Researcher: The target is a DUF2750 domain-containing protein from Gammaproteobacteria, with this sequence: MSVEIIGDREFITSVQGQDGVWVLMAGQSLYALPAEGGRALPVWSSAEKAEVFAENLNQRGLSPVFVPMSNFLGADWLGSSSLQIVDVLASPRYGQESLTYTADELRAKLKT

The starting binder is a 112-residue nanobody: EVQLVESGGGLVQAGGSLRLSCVASGITVDNVAMAWYRQPPGNERDWVATIANLYTKLADSVKGRFTVSRDNAKNTLYLQMNSLEPEDTATYYCWDDGNEIWGQGTLVTVSS

Co-folded model of the target and the binder:
């Protein structure tokens, strides 16, 4: 079983267990990356993982914010026309390529 | 002050290759999300590629032909363009997502 497959199960299980995901924000500014047709959103399975990641960025003021699963899957986040989230990066670690889902893939996985 | 300076553009025959450079000052390219955009003559800027510590992605139209990389020692972002096609003709811009700064652009012309 590949490292990506193992990481996929651990991420999905963790976010389902806590019923939500962590994102990074600086005030009202969401940390996200340019992508085709929208933004790629990093999310974490714990506040600690998000904090460790933020400590390595040259972008101060980022703090973990919890997003309940119902909000995350709904019109305020993955369904948001204003955020236009096209990709989700699962618990990325600084200096490493992350496990990536499309928004549609992740919605499907989290609904099961 | 953050500055981005692109270079490496020019005239090339279809099927040829070019490597574009974006030299940054006032930031460290390793710690920020950087992107390449291009603006075909008479059109709007289109996203081409994103490179960040956690995420590297290219537009579907250039996937398999272009690669993006960086050299931290030279504080430089690269776009390697292979198998160039006339529709790749555009001014290519480097983008610093964190500071919302554009470079001046470098013109790539691909002839038949």
């Amino acid at each position: 079983m590949s490292v990506e497959i193992i990481g996929d199960r651990e991420f999905i299980t963790s976010v389902q267990g806590q019923d939500g995901v962590w994102v990074l924000m600086a005030g009202q500014s969401l940390y996200a990356l340019p992508a085709e047709g929208g933004r790629a959103l990093p999310v974490w399975s714990s506040a600690e993982k998000a904090e460790v990641f933020a400590e390595n960025l040259n972008q101060r003021g980022l703090s973990p914010v919890f997003v309940p699963m119902s909000n995350f899957l709904g019109a305020d986040w993955l369904g948001s026309s204003s955020l236009q989230i096209v990709d989700v990066l699962a618990s990325p670690r600084y200096g490493q390529e992350s496990l990536t889902y499309t928004a549609d893939e992740l919605r499907a996985k989290l609904k099961t | 002050e953050v500055q981005l300076v692109e270079s490496g553009g020019g005239l090339v025959q279809a099927g040829g290759s070019l490597r574009l450079s974006c030299v940054a000052s006032g930031i460290t390219v390793d710690n920020v999300a950087m992107a390449w955009y291009r603006q075909p003559p008479g059109n709007e800027r289109d996203w081409v590629a994103t490179i960040a510590n956690l995420y590297t992605k290219l537009a579907d139209s250039v996937k398999g032909r272009f690669t993006v990389s960086r050299d931290n020692a030279k504080n430089t972002l690269y776009l390697q363009m292979n198998s160039l096609e006339p529709e790749d003709t555009a001014t290519y811009y480097c983008w610093d997502d964190g500071n919302e700064i554009w470079g001046q652009g470098t013109l790539v012309t691909v002839s038949s």

How does it sit on the target?

Modeller: It has no reliable placement, so its contacts cannot be assigned. All structures and effects on binding here are computed predictions, with no experiment behind them. Residues are numbered sequentially along each chain, not by an antibody scheme.

Researcher: What happens with Ala33→Arg in the binder's CDR1 loop and Asp97→Asn in CDR3?

Modeller: The pair is predicted to impair binding. It makes the binder more positive, but the pose stays uncertain and offers no explanation.

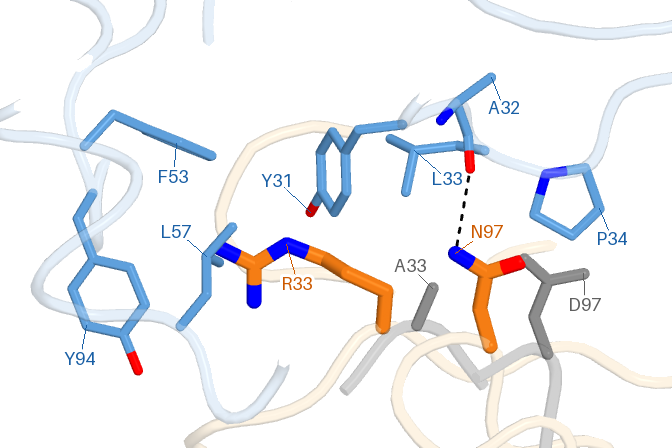
Ala33→Arg and Asp97→Asn near target Tyr31, Leu33 and Pro34, with old side chains gray, new ones orange and target residues blue. These views use one predicted model apiece and draw its polar contacts as dashes; only those that persist from model to model count as bonds in the text.

Researcher: And Asp30→Phe in CDR1?

Modeller: That is predicted to be neutral. Exchanging an acid for an aromatic ring does not settle the pose, and the starting design remains the incumbent, the best so far.

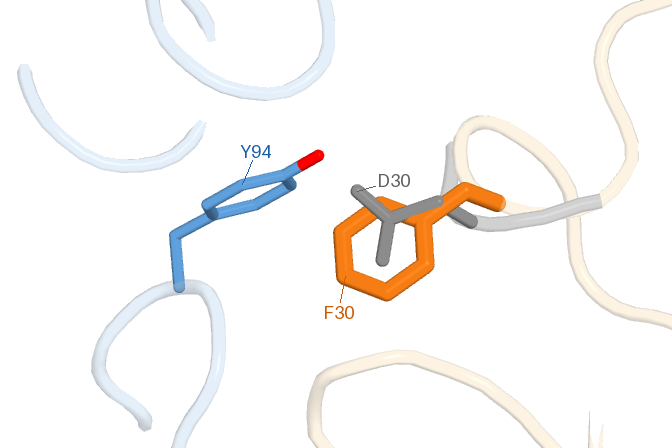
Asp30→Phe, shown with target Tyr94.

Researcher: What about Tyr55→Arg in CDR2 together with Asp97→Arg?

Modeller: This variant is predicted to be deleterious. With no dependable contacts and two simultaneous changes, neither arginine can be blamed individually.

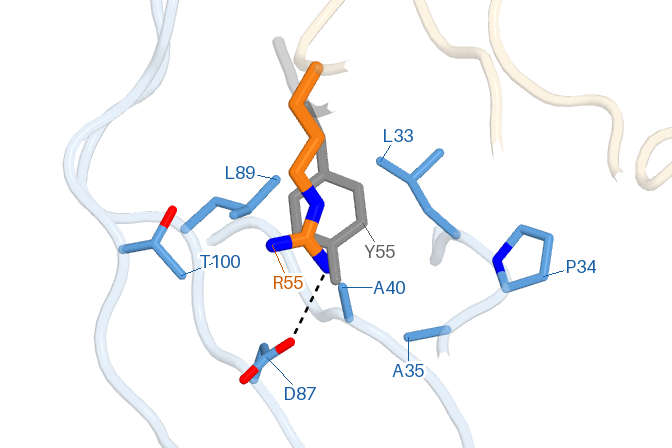
Tyr55→Arg, with target residues including Leu33, Asp87 and Leu89.

Researcher: How does Thr56→Ser in CDR2 fare?

Modeller: It is predicted to impair binding. Serine keeps the hydroxyl and drops a methyl group, but the placement is too uncertain to say why that matters.

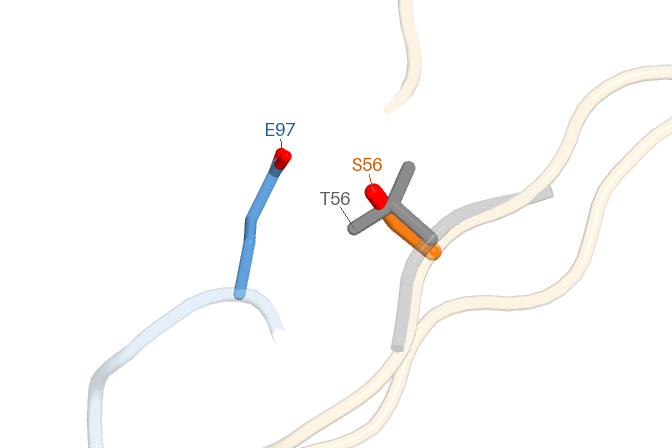
Thr56→Ser, shown with target Glu97.

Researcher: And Asn53→Ala with Lys57→Leu, both in CDR2?

Modeller: Together they are predicted to be deleterious. Two polar side chains become nonpolar, again without a trustworthy pose to interpret.

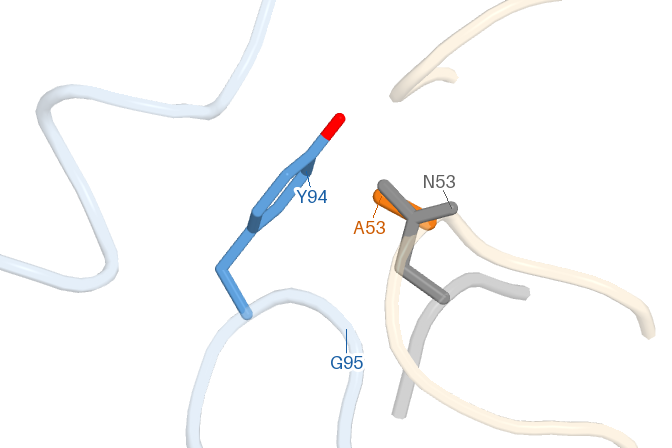
Asn53→Ala, shown with target Tyr94 and Gly95.

Researcher: What does Thr50→Gly do in the same loop?

Modeller: Removing that side chain is predicted to impair binding, so the starting design stays. Glycine might loosen the backbone, though there are no reliable contacts to judge by.

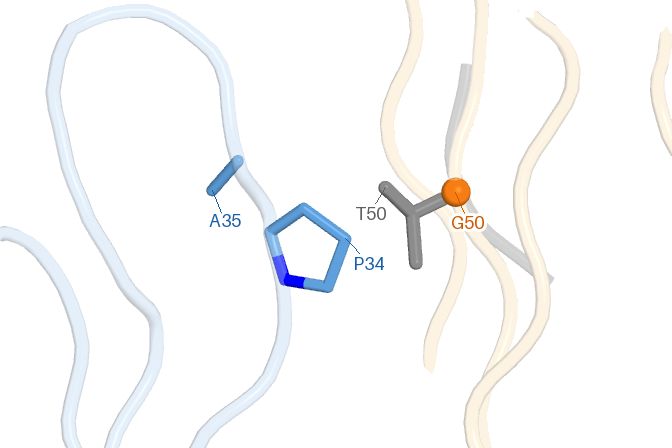
Thr50→Gly, shown with target Pro34 and Ala35.

Researcher: What about Leu54→Met, also in CDR2?

Modeller: It is predicted to improve binding, and this variant becomes the incumbent. A defined pose emerges, with Met54 resting against target Tyr31, Leu33, Phe53, Leu89 and Pro92, while its backbone hydrogen-bonds to target Ser98. The flexible, unbranched methionine probably fits this hydrophobic pocket more easily than branched leucine.

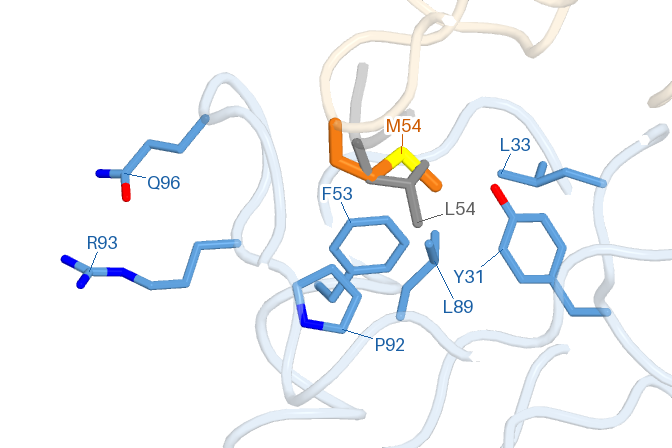
Leu54→Met among target Tyr31, Leu33, Phe53, Leu89 and Pro92.

Researcher: With methionine in that pocket, what comes of Met54→Tyr?

Modeller: The substitution is predicted to be beneficial and is carried forward. Tyr54 keeps most of the packing and the backbone bonds, and adds a hydrogen bond to target Tyr31, although binder Asn53 loses contact with target Gly95. A ring tipped with a hydroxyl seems to suit a greasy pocket that offers a polar partner.

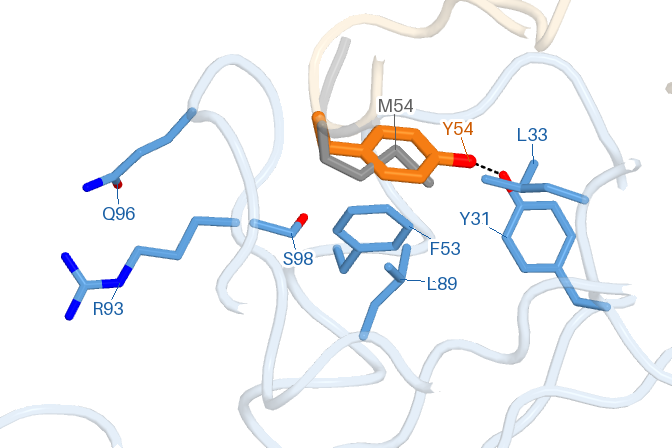
Met54→Tyr, with target Tyr31, Leu33, Phe53 and Ser98.

Researcher: Binder Ala52, in CDR2, has no consistent contact with the target. What about Ala52→Leu?

Modeller: That is predicted to be strongly deleterious. Leu52 reaches target Leu33 and Phe53, but binder Asp30 and Asn53 lose their hydrogen bonds to target Tyr94. Binder Tyr54 picks up contacts along target Gly95 to Glu97, suggesting that leucine crowds the pocket and shifts its neighbours.

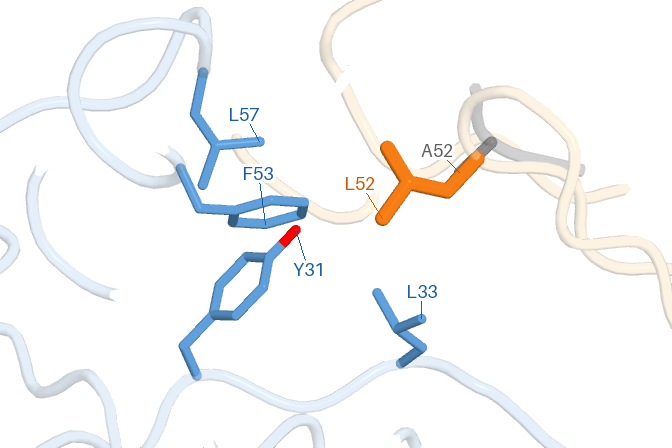
Ala52→Leu, with target Tyr31, Leu33, Phe53 and Leu57.

Researcher: How about Asn31→Val in CDR1 combined with Asp97→Asn?

Modeller: In the incumbent, Asn31 lies against target Asn58, their backbones hydrogen-bonded, while Asp97 touches target Pro34 and forms a salt bridge with target Arg39. The pair is predicted to improve binding, and both substitutions are kept.

Val31 now meets target Leu57. Asn97 stays against target Pro34 and trades the salt bridge for a hydrogen bond to the backbone of target Ala32. Binder Asn53 also gains a bond to target Gly95. The hydrophobic contact and new bonds may outweigh the losses, but the credit cannot be divided.

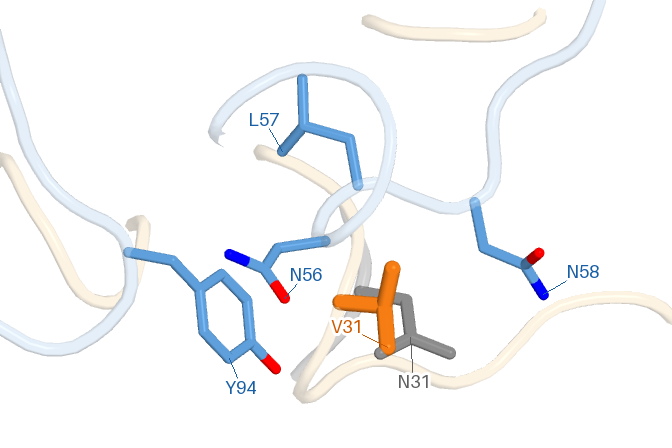
Asn31→Val, with target Asn56, Leu57, Asn58 and Tyr94.

Researcher: Binder Tyr54 still occupies the pocket and bonds to target Tyr31. What does Tyr54→Leu do?

Modeller: It is predicted to impair binding severely. Leucine keeps hydrophobic contacts and the backbone bonds to target Ser98, but cannot bond to target Tyr31. Binder Asn53 also loses its hydrogen bonds to target Tyr94 and Gly95, so the disturbance appears to spread along the loop.

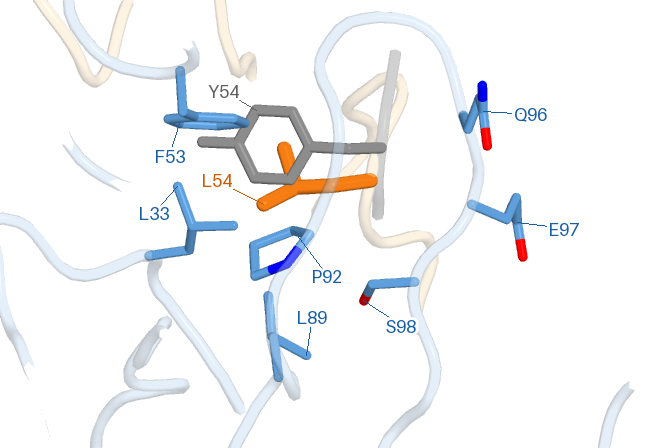
Tyr54→Leu, with target Leu33, Phe53, Leu89 and Pro92.

Researcher: And Tyr55→Ser, next door?

Modeller: Binder Tyr55 lies against target Leu33, Ala40 and Leu89 and hydrogen-bonds to target Asp87. Replacing it is predicted to be deleterious. Serine only grazes the surface, and the salt bridge from binder Lys57 to target Asp87 disappears too. The ring probably both supplies packing and holds the hydroxyl within reach of its partner.

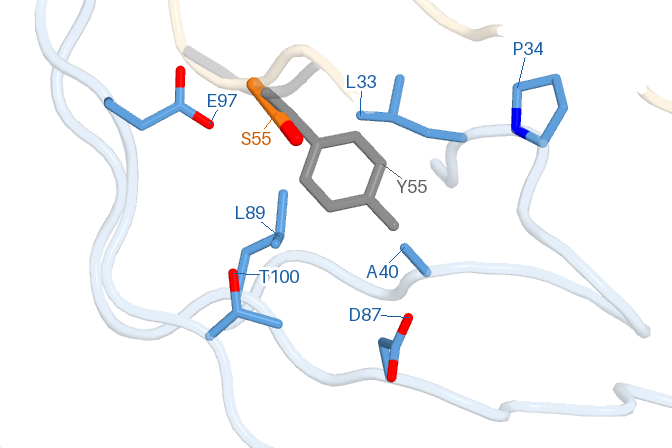
Tyr55→Ser, with target Leu33, Ala40, Asp87 and Leu89.

Researcher: What about Asn53→Ser along with Gly98→His in CDR3?

Modeller: Binder Asn53 touches and hydrogen-bonds to target Tyr94 and Gly95, whereas binder Gly98 merely brushes target Gln59. The combination is predicted to be beneficial and becomes the incumbent.

Ser53 bonds to the backbone of target Gly95, and its own backbone pairs with that of target Gln96. His98 hydrogen-bonds to target Tyr31 and rests against both that residue and target Leu57. Binder Tyr54 gives up one bond to target Ser98. The gain could come from the backbone pairing, the added ring, or both.

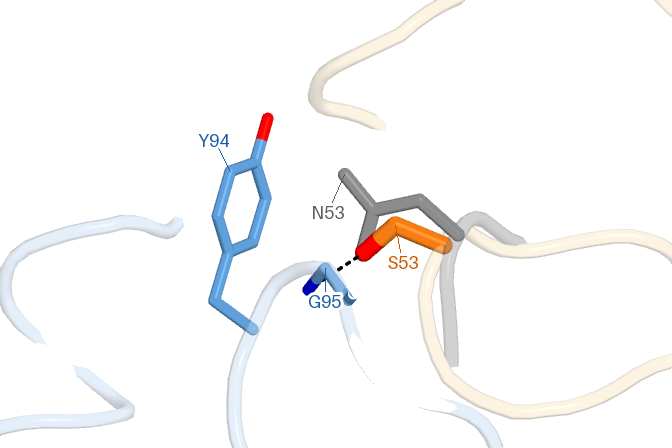
Asn53→Ser, shown with target Tyr94 and Gly95.

Researcher: How does Tyr54→Gly compare with this incumbent?

Modeller: The tyrosine here contacts target Leu33, Phe53, Leu89 and Pro92, besides bonding to target Tyr31. Its removal is predicted to impair binding. Glycine still makes backbone bonds to target Ser98, so the likely cost is the loss of the side chain's packing and hydrogen bond. Binder Thr56 also loses its bond to target Glu97.

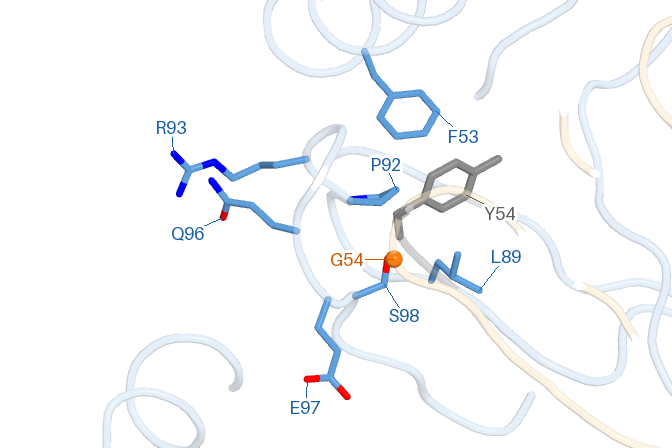
Tyr54→Gly, with target Phe53, Leu89, Pro92 and Ser98.

Researcher: Binder Ala52 still has no regular partner. What does Ala52→Leu do in this background?

Modeller: Again it is predicted to be strongly deleterious. Leu52 presses against target Leu33 and Phe53, while binder Tyr54 loses both its contact with target Leu33 and its bond to target Tyr31. Binder Val31 parts from target Leu57 as well. Positions 52 and 54 seem to compete for the same space.

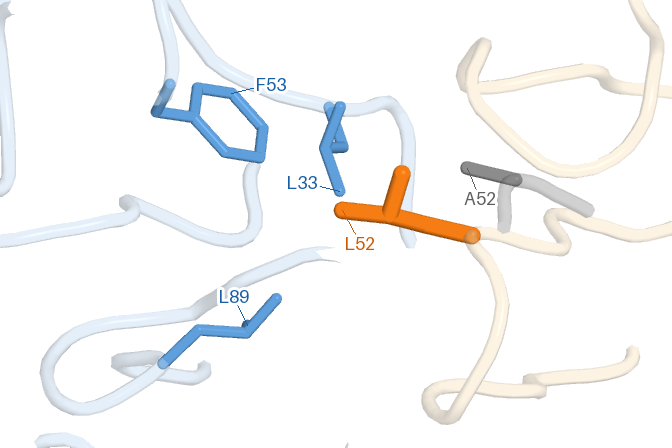
Ala52→Leu, with target Leu33, Phe53 and Leu89.

Researcher: And Ala52→Leu with Val31→Ser, replacing the valine that touches target Leu57?

Modeller: This variant is predicted to impair binding, though less than Ala52→Leu alone. Ser31 pairs its backbone with that of target Asn58, which may soften the damage. Leu52 contacts target Leu33, Phe53 and Tyr94, and binder Tyr54 again loses its hold on target Tyr31 and Leu33.

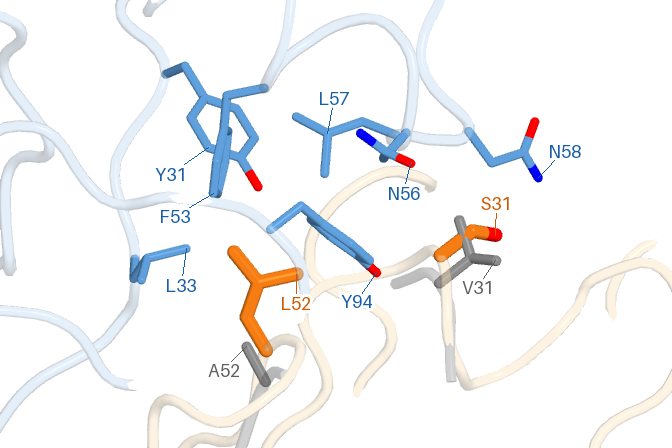
Val31→Ser and Ala52→Leu, with target Leu33, Phe53, Leu57 and Asn58.

Researcher: What if Ala52→Leu comes with Tyr54→Met, changing the pocket residue too?

Modeller: That is predicted to be deleterious, again less severely than Ala52→Leu alone. Leu52 takes target Leu33 and Phe53, while Met54 lies along target Gly95, Gln96 and Glu97, away from its earlier pocket partners. Binder Tyr55 loses its bond to target Asp87. Methionine may accommodate the crowding more readily, but apparently by leaving the pocket.

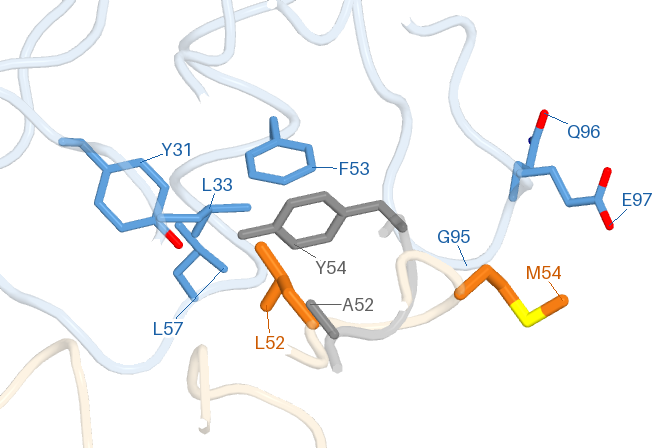
Tyr54→Met and Ala52→Leu, with target Leu33, Phe53 and Gly95 to Glu97.

Researcher: Binder Asp30 hydrogen-bonds through its backbone to target Tyr94. What about Asp30→Glu?

Modeller: The longer acid is predicted to be neutral, and the incumbent stands. Glu30 makes only glancing contact with target Tyr94, while binder Ser53 gains packing there. Since phenylalanine also makes little difference in the starting design, this side chain probably contributes little.

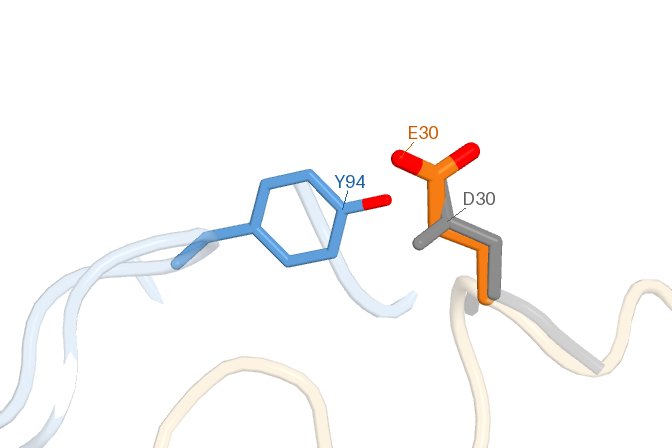
Asp30→Glu, shown with target Tyr94.

Researcher: And Tyr54→Leu in this incumbent, where the tyrosine fills the pocket and shares target Tyr31 with binder His98?

Modeller: It is predicted to impair binding greatly. Leucine touches target Leu33, Pro42, Phe53, Leu89 and Pro92, yet lacks the bond to target Tyr31. Binder Val31 and Thr50 also lose their packing on target Leu57 and Leu33, respectively. Glycine lacks that bond too and costs less, so leucine's branched shape may itself sit awkwardly and disturb the surrounding interface.

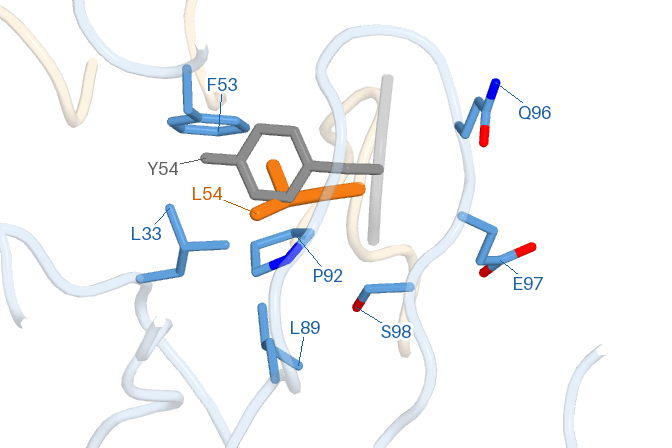
Tyr54→Leu, with target Leu33, Phe53, Leu89 and Ser98.

Researcher: Which design is best overall?

Modeller: The one carrying Asn31→Val, Asn53→Ser, Leu54→Tyr, Asp97→Asn and Gly98→His. Together these are predicted to improve binding greatly over the start, and the interface is modelled with confidence.

Its sequence is: EVQLVESGGGLVQAGGSLRLSCVASGITVDVVAMAWYRQPPGNERDWVATIASYYTKLADSVKGRFTVSRDNAKNTLYLQMNSLEPEDTATYYCWDNHNEIWGQGTLVTVSS

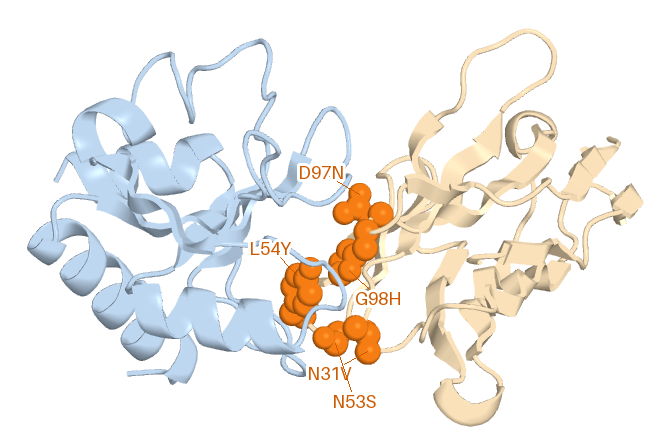
The whole final complex, with the target pale blue, the binder pale orange and side chains that differ from the start as orange spheres.

Researcher: What does this target want from a binder?

Modeller: The predictions favor an interface centred on CDR2. At binder position 54 they prefer tyrosine, which fills the pocket of target Leu33, Phe53, Leu89 and Pro92 and bonds to target Tyr31. A second tyrosine at 55 covers adjacent hydrophobic surface and joins binder Lys57 in engaging target Asp87. Binder Ser53, Tyr54 and Thr56 fasten the loop along target Gly95 to Ser98 through hydrogen bonds involving the backbone.

Around that core, the favored design has a small hydrophobic valine at 31 against target Leu57, a neutral amide at 97 for the backbone of target Ala32, and a polar ring at 98 for target Tyr31. These, like Ser53, arrive in paired substitutions, so their individual worth is less certain. Binder Thr50 and the framework residues Trp47 and Asp60 cover target Leu33 to Glu36.

The predictions argue against leucine or glycine at 54, shrinking 55 to serine, and enlarging 52 to leucine. They favor keeping position 52 small, since the contacts leucine adds there appear to come at the expense of more valuable ones nearby.